User: An arginine flanked by glutamates marks the site on my target, a VRR-NUC domain-containing protein from Thermaceae. How does my nanobody meet it?

Target: MPGAMDIHSFRRRLAEAMSEAEIQQGIVRYLRATGWVVLEIKGNARRGGTVFQTKGIPDLYAVRKGRSLWLEVKRPGQRPRPEQEALHERLRQEGCEVHVIDGVEALERLL

Starting nanobody: DVQLQASGGGSVQAGGSLRLSCVASQNNLEKYRVGWYRQVPGSQRERVALIQRDRITYAGSVEGRFTISRDNAKNSIYLQMNNLKPEDSAVYYCRASYKDVYWGQGTQVTVSS

Predicted structure:
């Protein structure tokens, strides 16, 4: 590694190198370790292996002590697709908390 | 960005009352989920009361004793706290959220036996 790097710069570079799936698993581990019930949203297989689910549904639903969060996980710098944004907005209009996060640090700012 | 200013905390004997106020820097607060949270040192913040449009919800521990209200003309939310108990002692925060989340500064509530 060229030169010394402080821990904040190192953590940022590591997060930027991680896949979305790796970022999501870190978020899930953090939430579960701090007492949240976490539901990971996956499409269900059907006959022929086709996955079916509502378009734009966030990646995670988390619940603790009457508080619930819909969480969309993205790599740093990525934005939700238009269909995701539309569903997020509709959910917010119905009173849900819906947030886009790119790691545990972003999650902690919500809590 | 929304800026929130909370006030009204203080010390009171058990059975007493306090009224918290939170003023927002922006009008158009109607779309936001607005509410009050409280925190005891060493714990996560706990939701106390929430308004979303016409829906109001309370934590079970405060239902019947606390009343949240909103005055959209004044961009303010309030928390009337009656029949206070020592376990209600905490720092109280107002919060507004939609896409982004905004927190007010805390106001201390202390209820003595």
């Amino acid at each position: 590694m060229p030169g010394a790097m402080d821990i904040h710069s190192f953590r940022r570079r590591l997060a930027e190198a991680m896949s979305e799936a790796e970022i999501q698993q870190g978020i899930v581990r953090y939430l579960r370790a701090t007492g949240w019930v976490v539901l990971e949203i996956k499409g269900n297989a059907r006959r022929g292996g086709t996955v079916f689910q509502t378009k734009g549904i966030p990646d995670l639903y988390a619940v603790r002590k009457g508080r619930s969060l819909w969480l969309e996980v993205k790599r740093p710098g990525q934005r939700p697709r238009p269909e995701q944004e539309a569903l997020h907005e509709r959910l917010r209009q119905e009173g849900c908390e819906v947030h886009v996060i790119d790691g545990v640090e972003a999650l902690e700012r919500l809590l | 960005d929304v800026q929130l200013q909370a006030s009204g905390g203080g010390s009171v004997q058990a059975g007493g009352s306090l009224r918290l106020s939170c003023v927002a820097s922006q009008n158009n607060l109607e779309k936001y989920r607005v509410g009050w949270y409280r925190q005891v040192p060493g714990s996560q913040r706990e939701r106390v009361a929430l308004i979303q449009r016409d829906r109001i919800t309370y934590a079970g521990s405060v239902e019947g004793r606390f009343t949240i209200s909103r005055d959209n003309a004044k961009n303010s939310i309030y928390l009337q706290m009656n029949n206070l108990k020592p376990e209600d002692s905490a720092v109280y925060y107002c919060r507004a959220s939609y896409k982004d989340v905004y927190w007010g500064q805390g106001t201390q509530v202390t209820v003595s036996s």

Advisor: All structures and outcomes here are computed predictions, untested by experiment. Numbering runs sequentially along each chain, without an antibody scheme.

That arginine is target Arg92, on a helix, and binder Tyr98 and Lys99 in the CDR3 loop lie against it. Nearby, CDR1 and CDR2 meet target Gly95, while framework residues reach target Arg64, Gly66, Arg67 and Leu111. Each trial is compared with the parent sequence, meaning the best design so far.

User: What do Lys99Tyr and Val101Gln do in the binder's CDR3?

Advisor: They make it far less likely to bind, by the model. Lys99 rests against target Arg92 and forms a backbone hydrogen bond with target His99, while Val101 touches target Leu110. A polar glutamine may suit that leucine poorly, but the variant has no reliable pose to confirm this.

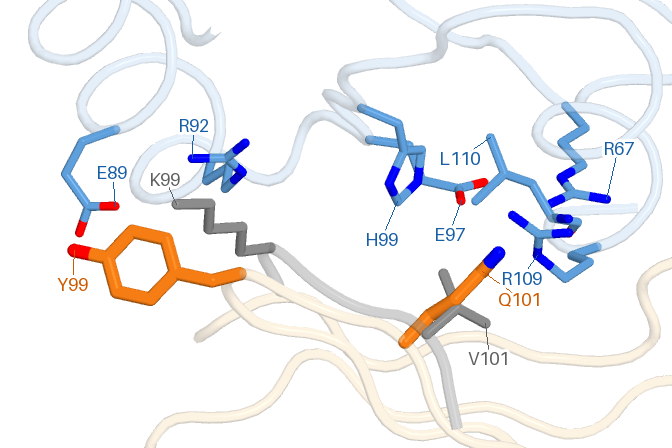
Lys99Tyr and Val101Gln are overlaid on the parent pose near target Arg92, His99 and Leu110, with old side chains gray, new ones orange and target residues blue. The close-ups each come from a single predicted structure, whose polar contacts are dashed; only those that persist from model to model count as bonds in the text.

User: How about Gln52Arg in CDR2 with Ser97Ala in CDR3?

Advisor: The model finds this pair less likely to bind. Gln52 lies against target Gly95, and Ser97 grazes target Glu97. Alanine removes a hydroxyl near that carboxylate, a possible cost, though the new contacts are uncertain.

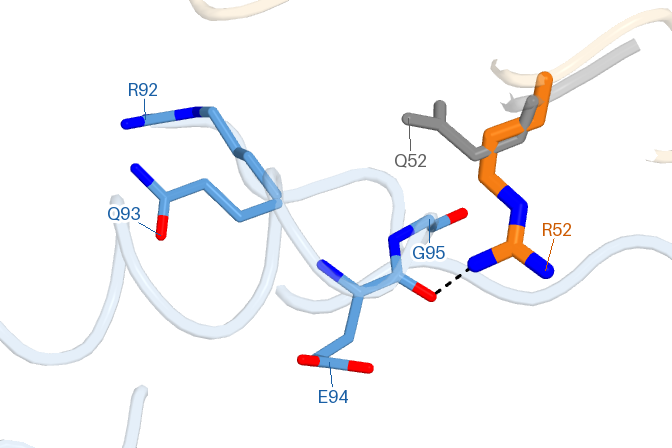
Gln52Arg is shown near target Gln93 and Gly95.

User: And Arg33Asn in CDR1 with Val101His?

Advisor: Binding is predicted to be less likely. Arg33 hydrogen-bonds to the backbone of target Gly95 and leans on target Glu97. Asparagine may be too short to do the same, and histidine may fit poorly against target Leu110, but the variant cannot be placed confidently.

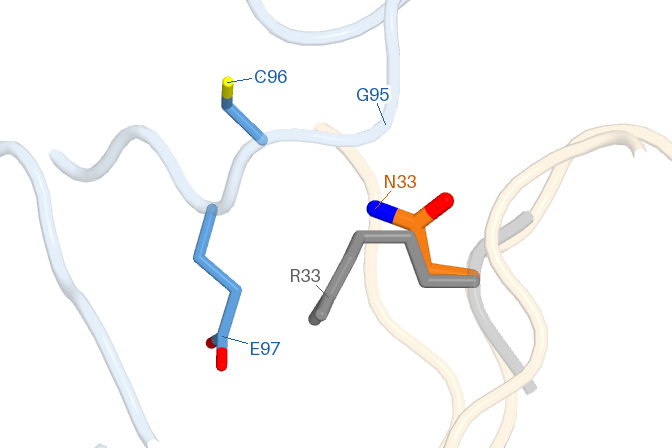
Arg33Asn appears beside target Gly95, Cys96 and Glu97.

User: What happens with Arg33Tyr and Arg53Ala?

Advisor: This variant is also less likely to bind, by the model. Arg53 in CDR2 hydrogen-bonds to the backbone of target Gln93, so two residues that engage the target backbone change together. With no dependable pose, I cannot separate their effects.

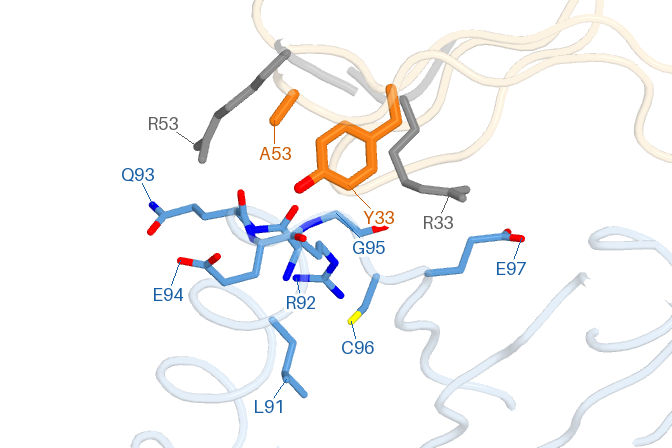
Arg33Tyr and Arg53Ala are laid onto the parent pose near target Gln93, Gly95 and Glu97.

User: What about Tyr98Trp with Lys99Thr?

Advisor: The predicted chance of binding falls sharply. Tyr98 hydrogen-bonds to target Glu89 and sits against both it and target Arg92. Tryptophan is aromatic too, but bulkier and without the hydroxyl, which may be why no clear pose emerges.

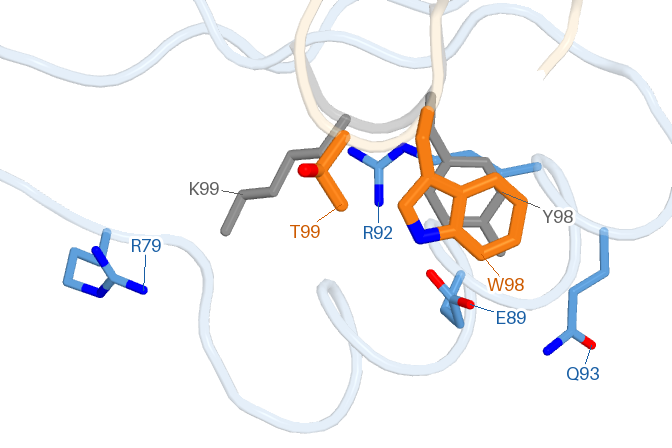
Tyr98Trp and Lys99Thr are overlaid on the parent pose by target Glu89 and Arg92.

User: How does Arg53Gly fare with Arg95Gln in CDR3?

Advisor: It is about as likely to bind as the parent sequence, by the model, and is not kept. Gly53 loses the contact with target Gln93. Binder Arg95 forms a salt bridge with target Glu97 but also sits near the positive target Arg67, whereas Gln95 only brushes them. Lost attraction and relieved repulsion may roughly cancel.

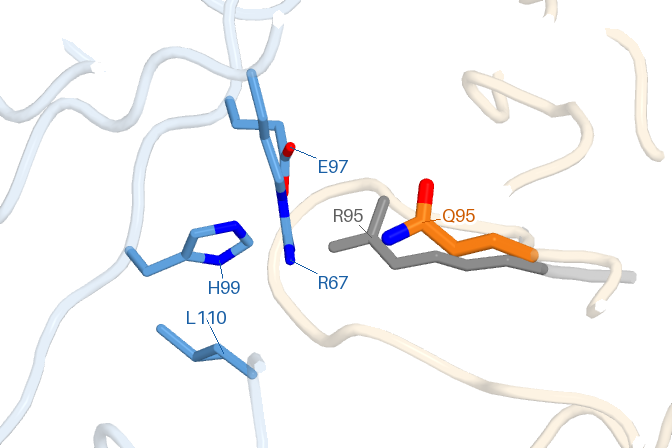
Arg95Gln is shown with target Arg67 and Glu97.

User: And Arg33Pro with Arg95Lys?

Advisor: The model rates that less likely to bind and leaves its placement unclear. Proline cannot donate Arg33's hydrogen bond to target Gly95. Lysine keeps the charge at binder position 95, but may pair less well with target Glu97 than arginine's forked tip does.

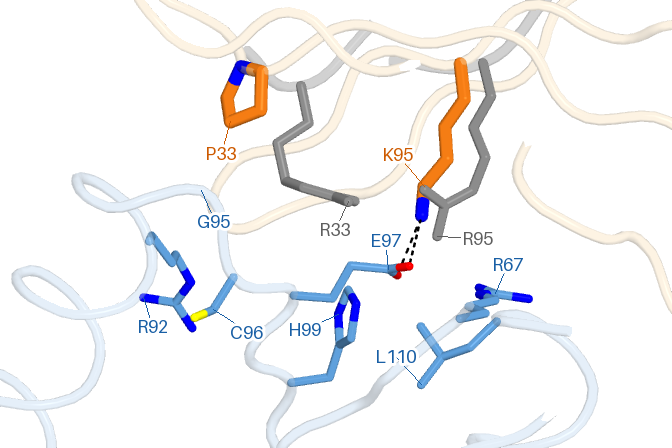
Arg33Pro and Arg95Lys appear near target Arg67, Gly95 and Glu97.

User: What if Arg33Pro comes with Arg95Tyr?

Advisor: Binding becomes far less likely than for the parent sequence, by the model. There is again no trustworthy pose. Since both trials share the proline, tyrosine looks worse than lysine here, perhaps because it adds bulk with no charge for target Glu97.

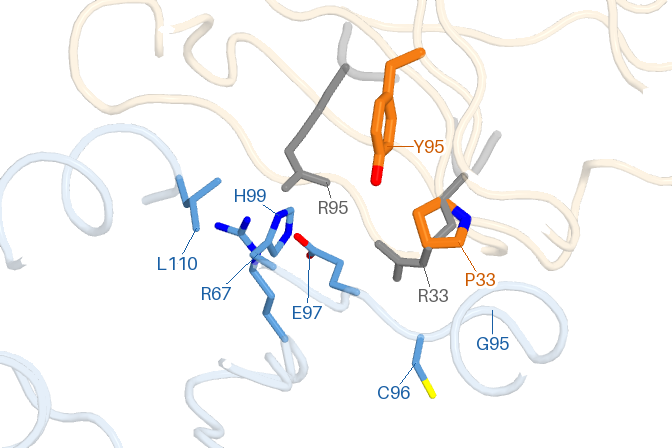
Arg33Pro and Arg95Tyr are drawn with target Arg67, Gly95 and Glu97.

User: What comes of Arg53Ser and Val101Gln?

Advisor: They leave the nanobody less likely to bind in the prediction. The old side chains touch target Gln93 and Leu110, respectively, and the new contacts are unresolved. Since the Arg53Gly variant holds level, suspicion falls more on losing the hydrophobic valine.

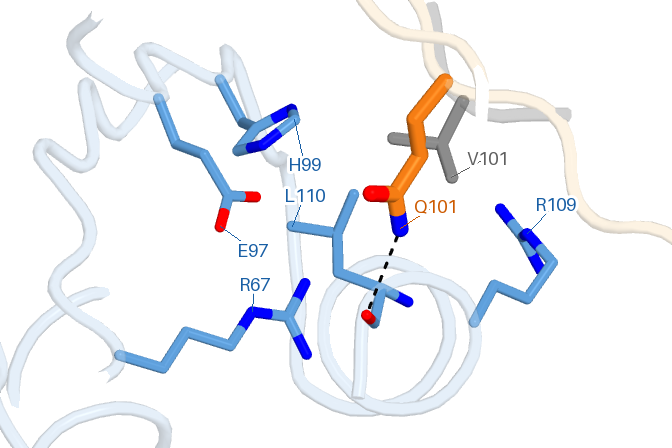
Val101Gln is shown near target His99 and Leu110.

User: How about Ser97Lys with Tyr98His?

Advisor: By the model, this one is far less likely to bind, and it has no settled pose. Lysine could complement target Glu97 but may be too long for the serine's place. Histidine may fall short of tyrosine's hydrogen bond to target Glu89.

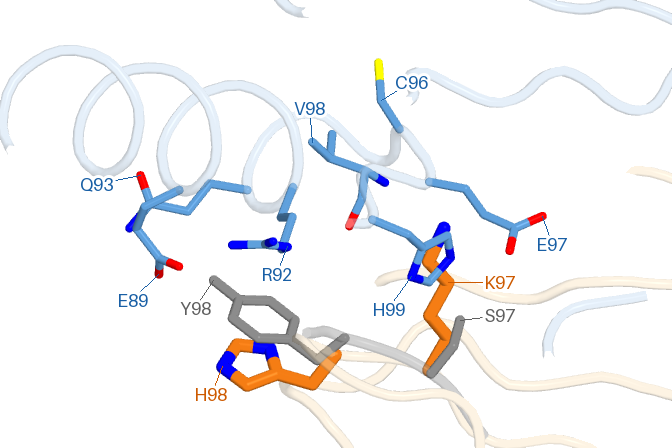
Ser97Lys and Tyr98His are laid onto the parent pose near target Glu89, Arg92 and Glu97.

User: And Tyr98Leu with Lys99Arg?

Advisor: The model makes binding much less likely. Arginine preserves the lysine's charge, while leucine gives up the flat ring and hydroxyl that meet target Arg92 and Glu89. That seems the larger loss, though no reliable structure shows it.

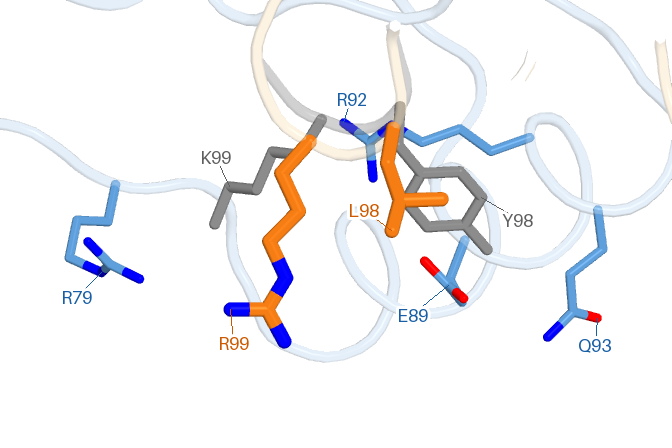
Tyr98Leu and Lys99Arg are superimposed on the parent pose beside target Glu89 and Arg92.

User: What do Arg53Gln and Tyr98Glu give?

Advisor: They give a design far less likely to bind, by the model. Its contacts, including any with target Gln93, are uncertain. Glutamate might attract target Arg92, but it also replaces the hydrogen bond donor beside target Glu89 with a like charge.

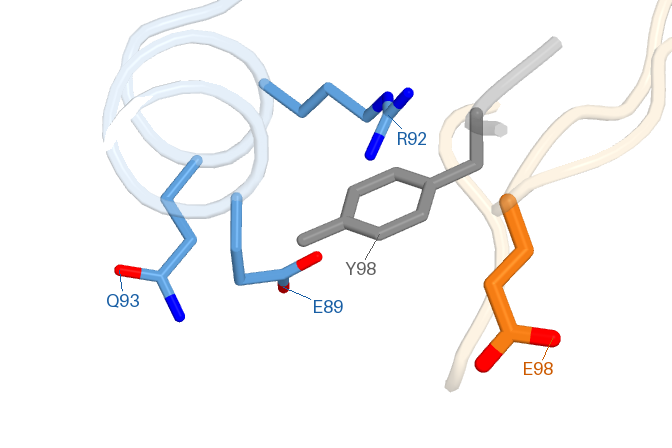
Tyr98Glu appears with target Glu89, Arg92 and Gln93.

User: What about Arg33Gln with Gln52Arg?

Advisor: This pair is far more likely to bind, by the model, and both substitutions enter the parent sequence. Gln33 only grazes target Gly95 and Glu97, losing the arginine's hydrogen bond, while Arg52 rests on target Gly95 just as glutamine does. These contacts do not explain the gain. Gln52Arg also features in the setback with Ser97Ala, so the credit belongs to the pair.

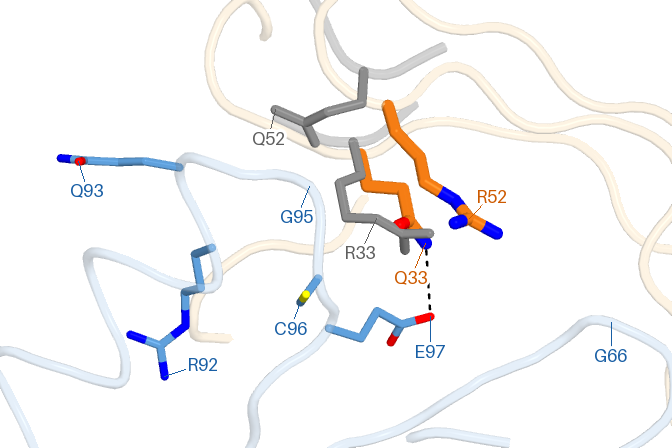
Arg33Gln and Gln52Arg are shown around target Gly95 and Glu97.

User: From there, what do Gln33Lys and Tyr98Trp do?

Advisor: Predicted binding becomes far less likely, with no clear pose. Lysine returns a positive charge to the light contact with target Gly95 and Glu97, and tryptophan removes the hydroxyl that bonds to target Glu89. Both tryptophan trials fare badly, suggesting that an aromatic ring alone is insufficient.

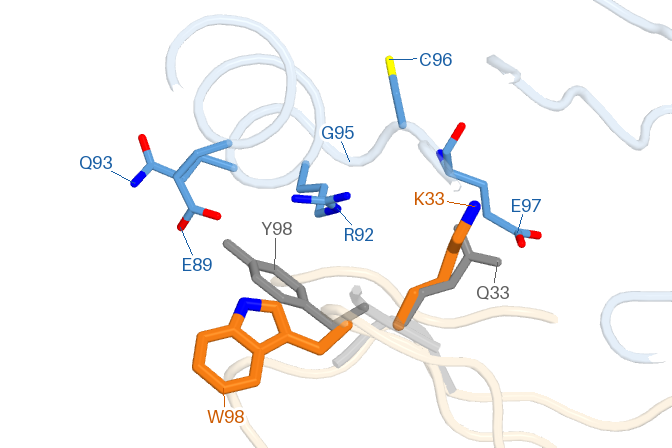
Gln33Lys and Tyr98Trp are overlaid on the parent pose near target Glu89, Arg92 and Gly95.

User: And Arg52Lys with Tyr98Arg?

Advisor: The model judges this much less likely to bind and cannot place it reliably. Lysine keeps the charge beside target Gly95. Arg98, however, would bring a positive charge to where tyrosine meets target Arg92, so repulsion is a plausible cause.

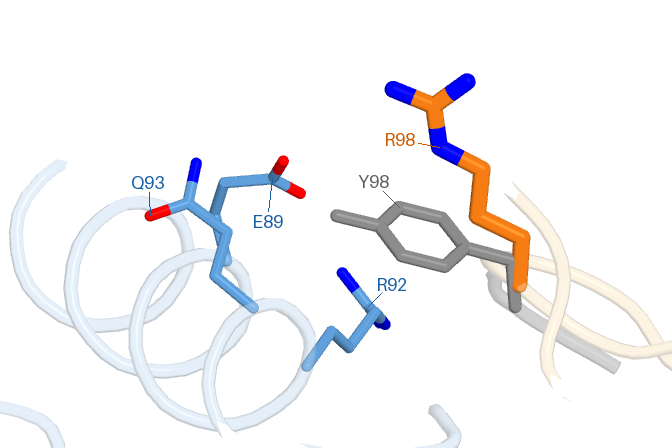
Tyr98Arg is laid onto the parent pose beside target Glu89 and Arg92.

User: How do Arg53Lys and Ser97Thr fare?

Advisor: The design is more likely to bind, by the model, so both join the parent sequence. Before the change, Arg53 hydrogen-bonds to the backbone of target Gln93 and forms a salt bridge with target Glu94, whereas Lys53 simply rests against that glutamate. Thr97 trades serine's hydrogen bond to target Glu97 for packing against it. Branched threonine may steady CDR3, but the contacts alone do not account for the gain.

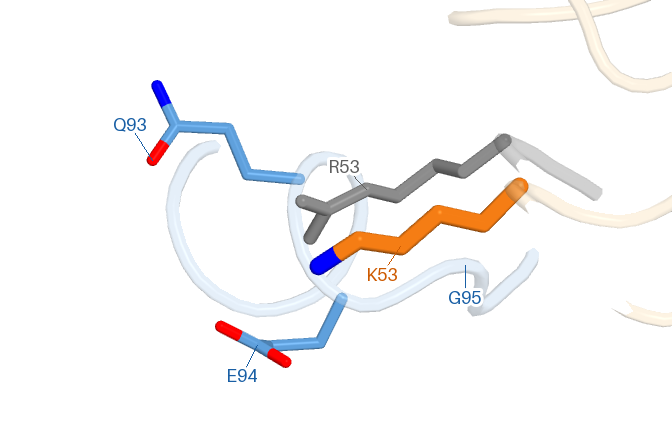
Arg53Lys is shown with target Gln93, Glu94 and Gly95.

User: What happens with Gln33Asn and Arg95Lys?

Advisor: Binding is far less likely in the prediction. In the current parent sequence, Gln33 hydrogen-bonds to the backbone of target Gly95, while Arg95 pairs with target Glu97 and bonds to the backbone of target Leu110. Both replacements are chemically similar but shorter, so reach may matter, although their contacts are unresolved.

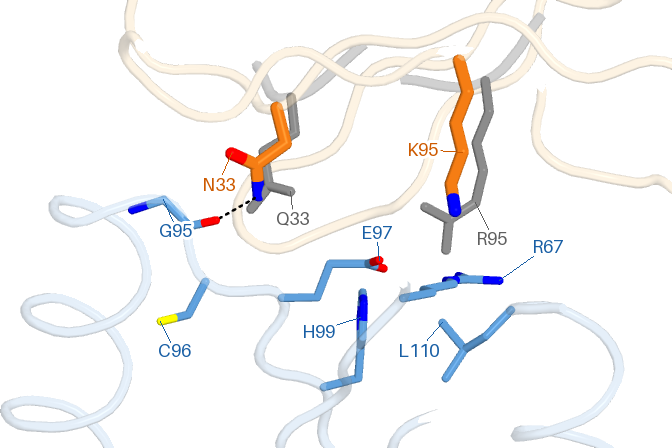
Gln33Asn and Arg95Lys appear near target Gly95, Glu97 and Leu110.

User: How about Thr57Ser in CDR2 with Lys99Ser?

Advisor: The modelled likelihood of binding is essentially unchanged, and the parent sequence stays. Neither residue at binder position 57 has a lasting target contact. Ser99 still touches target Arg92 and keeps the backbone hydrogen bond to target His99, suggesting that lysine's length and charge are dispensable. Binder Lys53 also picks up a contact with target Gly95.

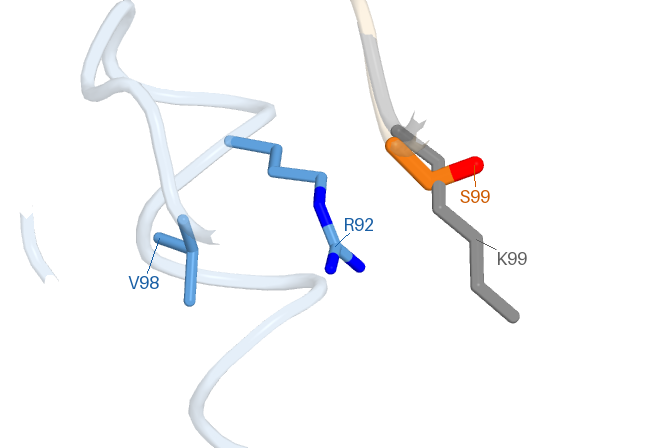
Lys99Ser is drawn beside target Arg92 and Val98.

User: Which design is best overall?

Advisor: It carries Arg33Gln, Gln52Arg, Arg53Lys and Ser97Thr. By the model, it is far more likely to bind than the start, with moderate confidence in the interface.

Its sequence is: DVQLQASGGGSVQAGGSLRLSCVASQNNLEKYQVGWYRQVPGSQRERVALIRKDRITYAGSVEGRFTISRDNAKNSIYLQMNNLKPEDSAVYYCRATYKDVYWGQGTQVTVSS

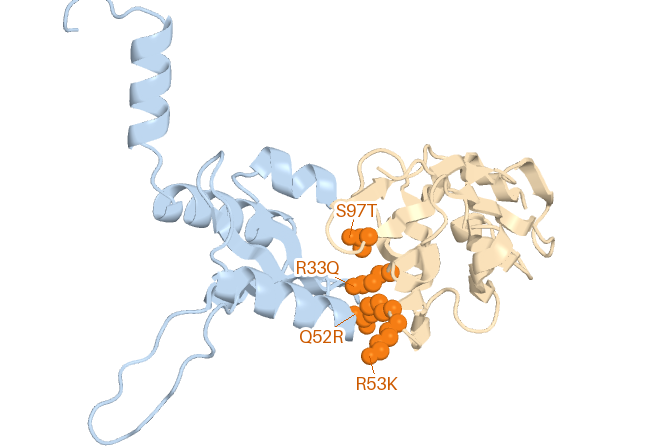
The whole complex shows the target in pale blue and the binder in pale orange, with side chains that differ from the start as orange spheres.

User: What does this target want from a binder?

Advisor: The predictions most consistently favor tyrosine at binder position 98, with its ring against target Arg92 and a hydrogen bond to target Glu89. Every trial replacing it fares far worse, though substitutions always come in pairs. They also favor hydrophobic Val101 against target Leu110, with framework Tyr37, Arg47 and Trp103 providing contacts that no trial tests.

Around target Gly95 and Glu97, the preferred binder combination is Gln33 with Arg52, then Lys53 with Thr97, although Arg52 is not among the final contacts. Binder Arg95 supplies the salt bridge to target Glu97, yet glutamine is tolerated there alongside Gly53. Binder positions 57 and 99 accept serine together.

The predictions argue against replacing binder Tyr98 or putting polar residues at position 101. More tentatively, they discourage asparagine, proline, tyrosine or lysine at binder position 33, and lysine or tyrosine at position 95.